Engineer: The target is a coenzyme Q-binding protein of the COQ10 START domain type from an Actinomycetes bacterium, possibly just one domain of it. The site spans several strands, nearby loops and part of a helix. The binder is a nanobody.

Target sequence: MAGIEETIDVDVSAGRAYEIWADFPGYTRFVKGVRRLRRDGDELHWEAKAGPKSVEWTARIVAEEPGSRLAWEAPEGPIDTDITFESLGPERTRVVFRERMHDSLPAEVTAALGAAGSRARDDLGRYRELAEGRDPDPLGSQD

Starting nanobody: QVQLQESGGGLVQPGGSLRLSCAASGTTVEGGDLGWYRQAPGKERELVASILGERMRLYAESVEGRFTISRDNVKNTLYLQMNSLKPEDTAMYYCRDYASGSWGQGTQVTVSS

Structure prediction before any mutation:
């Protein structure tokens, strides 16, 4: 299973840093390719683009600890995600973003989805701009 | 031995709808990884939609918003609901079971005015 870990420091409290990630419909503003993300209980319903393909899946929230940790698993989807928040001060937080990609997908489907995980750093950059009260780069400006 | 039998193809006017069925035996569609492909005359077979496990679906951009892949676990059958059909959707449509690599024989869809 391929995985990534990215770290970014943001100039807001851990509570505020967490709240932006916990606002799931707001992901369309900083996560490239997400068309819709909706929460229903412990389920997250994803609709996204992966290159020339549309993908839909459901994940389950497995950790929801305000200001500390937000995580979900998608055993029938492409990615599990685990986000931790470490306060470095009252207006400074270290965010550690971990993704684990499922490698049980058929090869034809993996190829159709394109390169995996390559955009996390760019998404985190847009997240930081949003968190610090700035307008992030438009999501359609890359490539 | 895996066997896949497609049905539901036919002649339809632009803007119309069809539902394709793929009845499976020798494998189970519940929790399985299956897909629909199509091949127009003179073109290569292309992926149209996949369903992976119970809740992950993938669609080609050309059919996004118009086609829906689904399954009925009781009937052991995979479906492709095709709405807002266009002449460009004319092709032989094939069901595939990814685990076995098996294909069905295909069902023809023709969209013409």
């Amino acid at each position: 299973m391929a995985g990534i870990e990215e770290t970014i420091d943001v100039d807001v409290s851990a509570g505020r840093a967490y709240e932006i990630w916990a606002d799931f419909p707001g992901y369309t503003r900083f996560v490239k390719g997400v068309r819709r993300l909706r929460r229903d209980g412990d389920e997250l319903h994803w609709e996204a683009k992966a290159g020339p393909k549309s993908v839909e899946w459901t994940a389950r929230i497995v950790a929801e600890e305000p200001g500390s940790r937000l995580a979900w698993e998608a055993p029938e989807g492409p990615i599990d995600t685990d986000i931790t928040f470490e306060s470095l001060g009252p207006e400074r937080t270290r965010v550690v973003f971990r993704e684990r990609m499922h490698d049980s997908l058929p090869a034809e489907v993996t190829a159709a989805l394109g390169a995996a995980g390559s955009r996390a750093r760019d998404d985190l950059g847009r997240y930081r701009e949003l968190a610090e009260g700035r307008d992030p780069d438009p999501l359609g400006s890359q490539d | 031995q895996v066997q896949l039998q497609e049905s539901g193809g036919g002649l339809v006017q632009p803007g119309g709808s069809l539902r394709l069925s793929c009845a499976a035996s020798g494998t189970t569609v519940e929790g399985g990884d299956l897909g629909w492909y199509r091949q127009a005359p003179g073109k290569e077979r292309e992926l149209v939609a996949s369903i992976l496990g119970e809740r992950m679906r993938l669609y080609a951009e050309s059919v996004e918003g118009r086609f829906t892949i689904s399954r009925d676990n009781v009937k052991n059958t995979l479906y492709l609901q095709m709405n807002s059909l266009k002449p460009e959707d004319t092709a032989m449509y094939y069901c595939r079971d990814y685990a076995s690599g098996s294909w069905g024989q295909g069902t023809q869809v023709t969209v013409s005015s």

How do they meet?

Analyst: Every structure and outcome here is computed, and none is measured. Numbering is sequential along each chain and follows no antibody scheme. The binder's CDR2 lies along a target strand, with its R57 and Y59 bonding backbone to backbone with target E56 and S54. Binder L52 and Y98 rest against target P106 and V109. Salt bridges join binder R55, E61, E64 and R96 to target E43, K49, R35 and E108, respectively.

Engineer: The first candidate combines the binder mutations D33I in CDR1 and R55L in CDR2. How does it do?

Analyst: It ranks worse than the start. D33 touches target P106, while R55 pairs with target E43 and contacts T58 and E76. The mutant has no reliable placement, so neither mutation can be singled out.

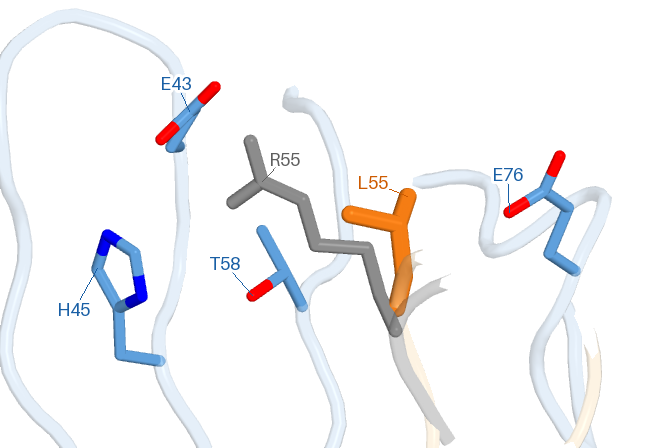
R55L beside target E43, H45, T58 and E76, with the old side chain gray, the new one orange and target residues blue. Throughout, dashed lines are the polar contacts of just the one model drawn; the text goes by what most predictions agree on, which may be fewer bonds.

Engineer: What about D33G alone?

Analyst: That is a poorer predicted binder. Glycine removes the side chain that meets target P106 and may loosen CDR1, though there is no dependable bound structure to confirm either explanation.

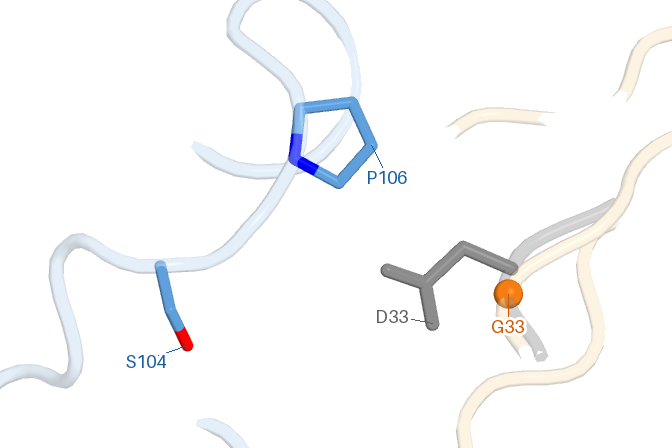
D33G near target S104 and P106.

Engineer: And E54M, in CDR2?

Analyst: It ranks worse. E54 lies against target E76 and bonds to it through the binder's backbone. Methionine could in principle keep that bond, but its position is uncertain and the loss goes unexplained.

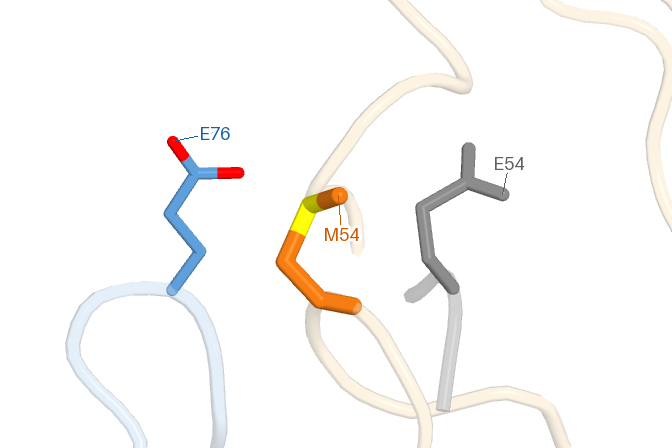
E54M next to target E76.

Engineer: How does S50G, also in CDR2, fare?

Analyst: Worse than the start. S50 only grazes target V109, yet with glycine the complex cannot be modelled with confidence. The serine may support the binder's own shape.

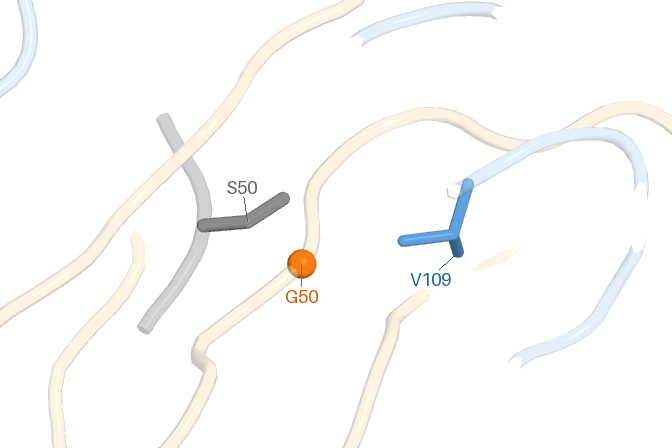
S50G with target V109.

Engineer: Suppose CDR2 takes L52N and L58I together.

Analyst: This candidate ranks better and becomes the best design so far. L52 touches target P106 and V109, whereas asparagine keeps only V109. Isoleucine at 58 retains target K53 and V55 but leaves L113, and binder L47 now reaches target K53. A beta-branched residue may suit this extended backbone, but the credit belongs to the pair.

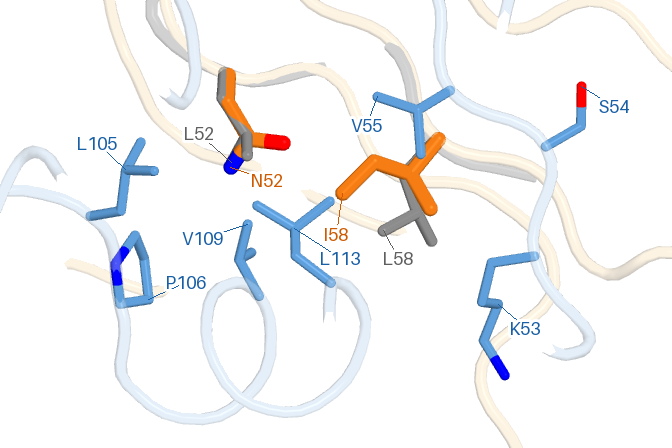
L58I and L52N among target K53, V55, P106, V109 and L113.

Engineer: Building on that pair, what does N52Y do?

Analyst: The ranking is about the same, so asparagine stays. Tyrosine trades target V109 for contact with P106 and a hydrogen bond to E108. Meanwhile binder R96 loses its salt bridge to target E108, and binder D33 and E61 stop leaning on target P106 and P52. Gains and losses plausibly cancel.

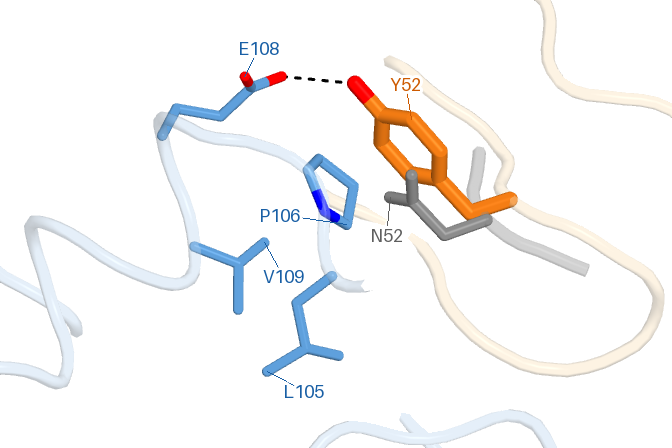
N52Y near target P106, E108 and V109.

Engineer: What happens with R55M?

Analyst: It makes a poorer predicted binder. Methionine preserves the backbone bonds to target T58 and E76, but loses arginine's salt bridge to E43 and its additional hydrogen bond to T58. Binder D33, N52 and E61 also lose contacts. A long side chain apparently cannot do the job without the charged tip.

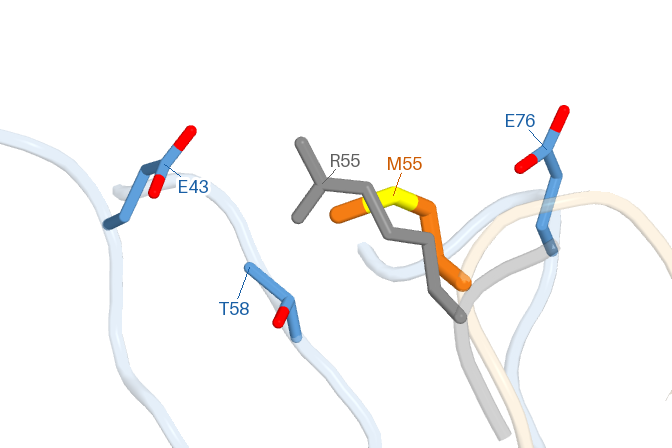
R55M with target E43, T58 and E76.

Engineer: And R96L, in CDR3?

Analyst: This one ranks worse. Arginine forms a salt bridge with target E108, which leucine hardly reaches, and binder Y98 comes away from target V109. A shorter, nonpolar side chain seems a poor partner for that acid.

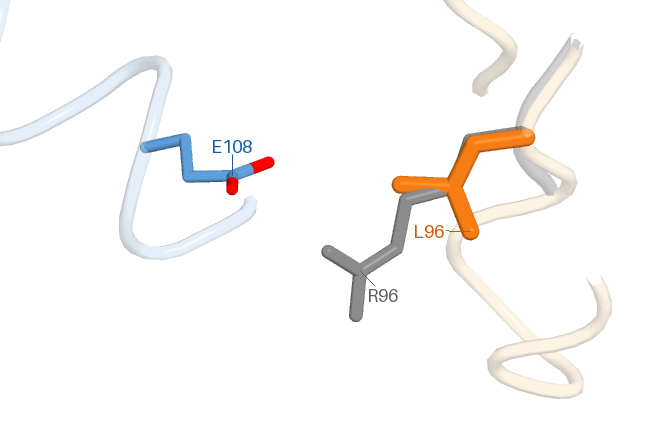
R96L beside target E108.

Engineer: How about D33E with Y98W in CDR3?

Analyst: Together they rank worse. D33 meets target P106, and Y98 covers target P106, E108 and V109. Both replacements keep the general chemistry but add bulk, which might crowd the patch. No trustworthy arrangement emerges, and their effects cannot be separated.

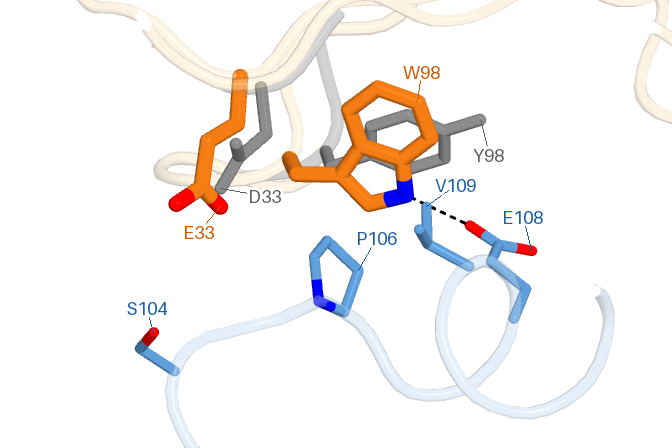
Y98W and D33E around target S104, P106, E108 and V109.

Engineer: What does D33L give?

Analyst: A far better predicted binder, and the new best design so far. Aspartate touches target P106, while leucine settles against S104 in the same loop. Binder Y37 and L47 gain contacts with target E108 and P106, and binder N52 leaves target V109 to bond with the backbone of E76. Binder R96 and Y98 both let go of target E108, so that salt bridge appears dispensable here. Replacing a charge with a nonpolar side chain probably suits this largely nonpolar loop, where glycine offers nothing to pack. The earlier isoleucine came with R55L, so it is not a clean comparison.

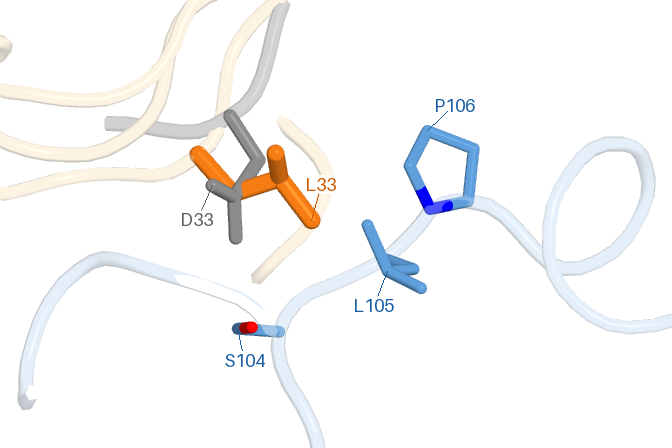
D33L alongside target S104, L105 and P106.

Engineer: With L33 carried forward, how does E54N do?

Analyst: It ranks far worse. Both residues make the same hydrogen bond from their backbone to target E76, so the contacts do not account for the drop.

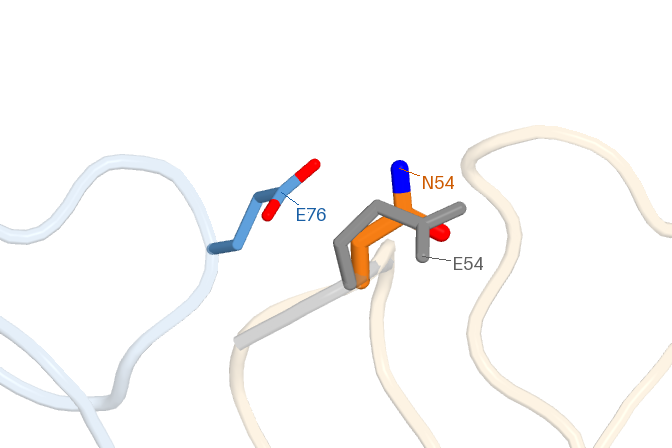
E54N next to target E76.

Engineer: And M56F with R57H, both in CDR2?

Analyst: That candidate is a much poorer predicted binder. M56 nestles among target V55, W57, G77 and L105; phenylalanine keeps these and adds E76 and P78. Histidine retains the backbone bond from position 57 to target E56. The extra contact brings no net benefit, and the cause could lie with either mutation or both.

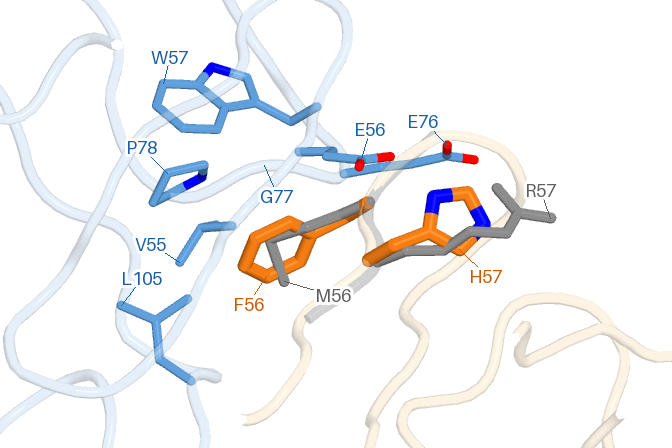
M56F and R57H among target V55, E56, W57, E76, G77, P78 and L105.

Engineer: Where does R55N land?

Analyst: Far worse than the best design so far. Arginine bridges to target E43 and holds T58 and E76, despite the nearby positive charge of target R60. With asparagine, no convincing complex is predicted. As with methionine, the likely problem is losing a positive charge that reaches target E43.

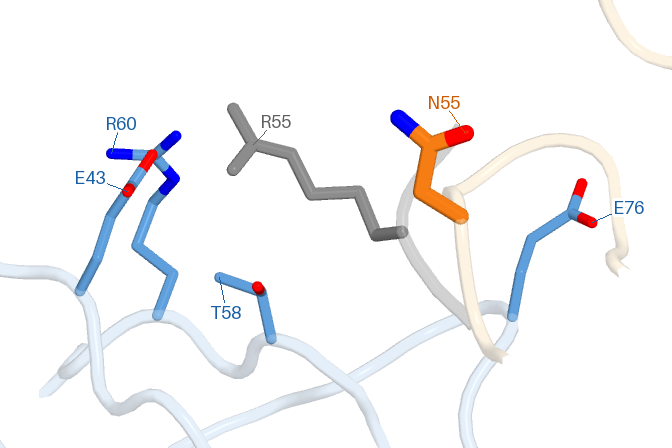
R55N with target E43, T58, R60 and E76.

Engineer: What about V29I, in CDR1?

Analyst: It ranks better and is carried forward. Neither valine nor isoleucine makes lasting contact with the target, although binder A60 now meets target K53. The effect is presumably indirect, perhaps through the way CDR1 packs within the nanobody.

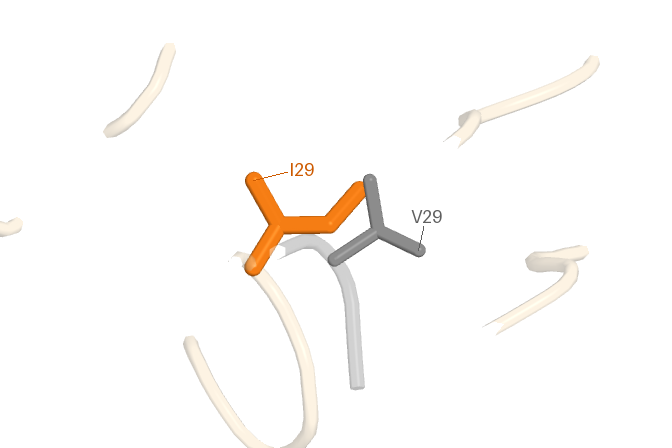
V29I, with no target residue close enough to draw.

Engineer: From there, how does I58Q fare?

Analyst: It is a far poorer predicted binder. Isoleucine sits against target V55, P106 and V109. Glutamine gives up P106, touches target K53 and bonds to the backbone of V109. Binder R96 regains its salt bridge and binder E64 meets target S54, but binder L33 shifts from target S104 to V109, and binder Y37 and L47 lose contacts. A polar amide probably fits this hydrophobic patch badly.

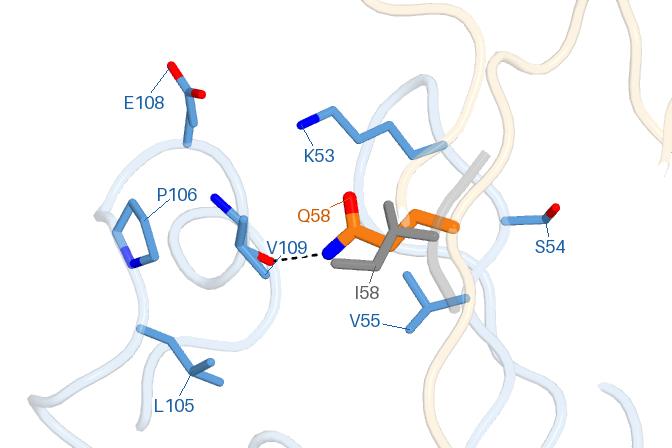
I58Q amid target K53, V55, P106, E108 and V109.

Engineer: What is the result of N52G?

Analyst: It ranks much worse. Asparagine's hydrogen bond to the backbone of target E76 disappears, and glycine scarcely brushes that residue. Binder R55 also loses its backbone bonds to target T58 and E76. Since tyrosine is tolerated in an earlier design, the trouble may be glycine's flexibility as much as the missing bond.

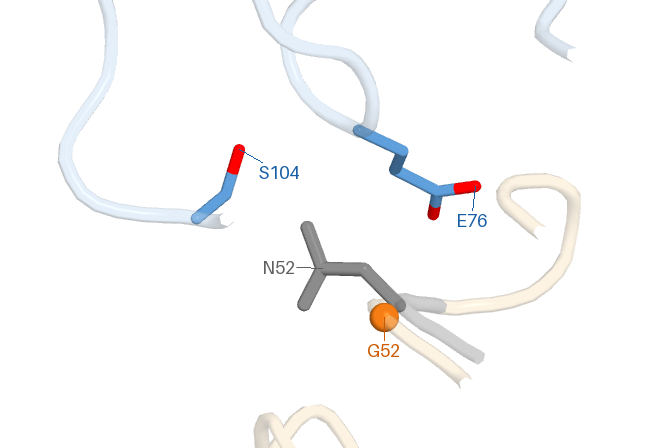
N52G near target E76 and S104.

Engineer: And its neighbor, G53K?

Analyst: Predicted binding is far poorer. Glycine makes only glancing contact with target E76, while lysine lies against it and forms a salt bridge. However, binder E54 and R55 lose their backbone bonds to that acid, and binder L33 leaves target S104. Added contacts from binder M56 and E64 do not compensate. Glycine may allow a turn that lysine distorts.

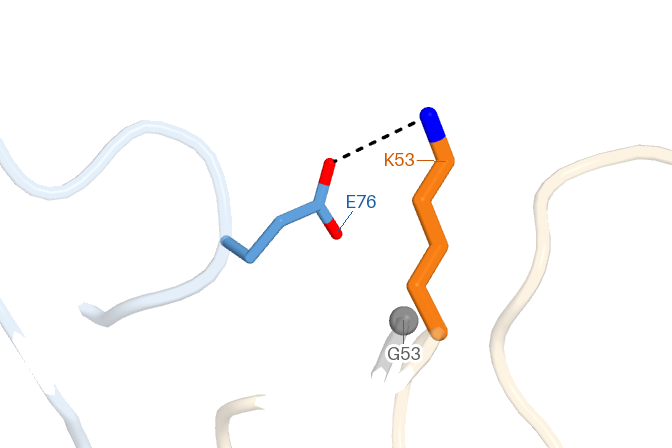
G53K beside target E76.

Engineer: How do S50P and Y59L do together?

Analyst: They rank far worse. S50 only skims target P106, and Y59 pairs its backbone with target S54. The mutant's placement is unresolved. Proline could disrupt the binder's strand, but this candidate does not isolate it from the loss of tyrosine.

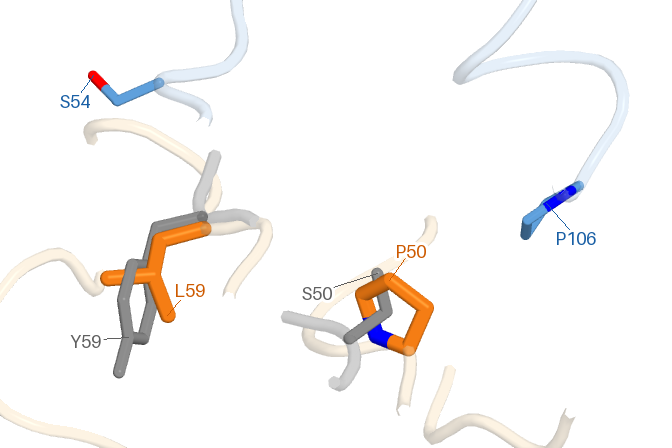
Y59L and S50P with target S54 and P106.

Engineer: Which design is best overall?

Analyst: The one carrying V29I, D33L, L52N and L58I. It ranks far better than the start, and its interface is predicted with confidence.

Final nanobody: QVQLQESGGGLVQPGGSLRLSCAASGTTIEGGLLGWYRQAPGKERELVASINGERMRIYAESVEGRFTISRDNVKNTLYLQMNSLKPEDTAMYYCRDYASGSWGQGTQVTVSS

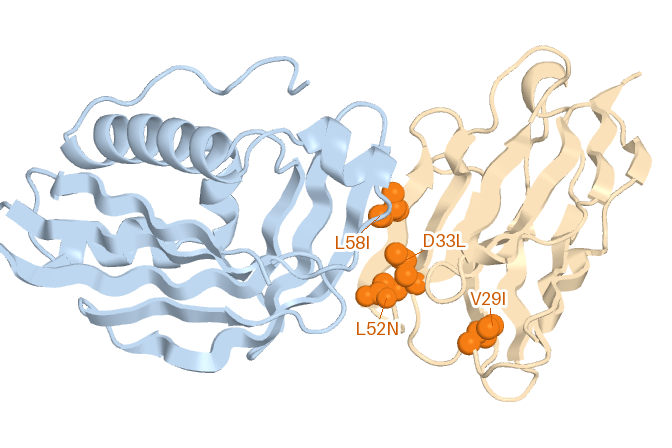
The whole final complex, with the target pale blue, the binder pale orange and side chains that differ from the start as orange spheres.

Engineer: So what does this target want from a binder?

Analyst: The predictions favor a CDR2 that pairs with the target's strand, with binder R55, R57 and Y59 bonding backbone to backbone with target T58, E56 and S54. They favor arginine at 55 to reach target E43, and binder N52, G53 and E54 beside target E76.

Nonpolar side chains are preferred toward the target's loop and helix: leucine at binder position 33 against target S104, L105 and P106, and isoleucine at 58 against target V55, P106 and V109. Binder M56, L47 and Y98 add packing, while I29 seems to help indirectly. Framework residues Y37, E61 and E64 make polar contacts with target E108, K49 and R35, though no mutation tests them.

The predictions argue against glycine at binder positions 33, 50 or 52, an uncharged residue at 54 or 55, lysine at 53 and glutamine at 58. A new salt bridge or hydrogen bond is not expected to help here if it displaces the backbone bonds or nonpolar packing already in place.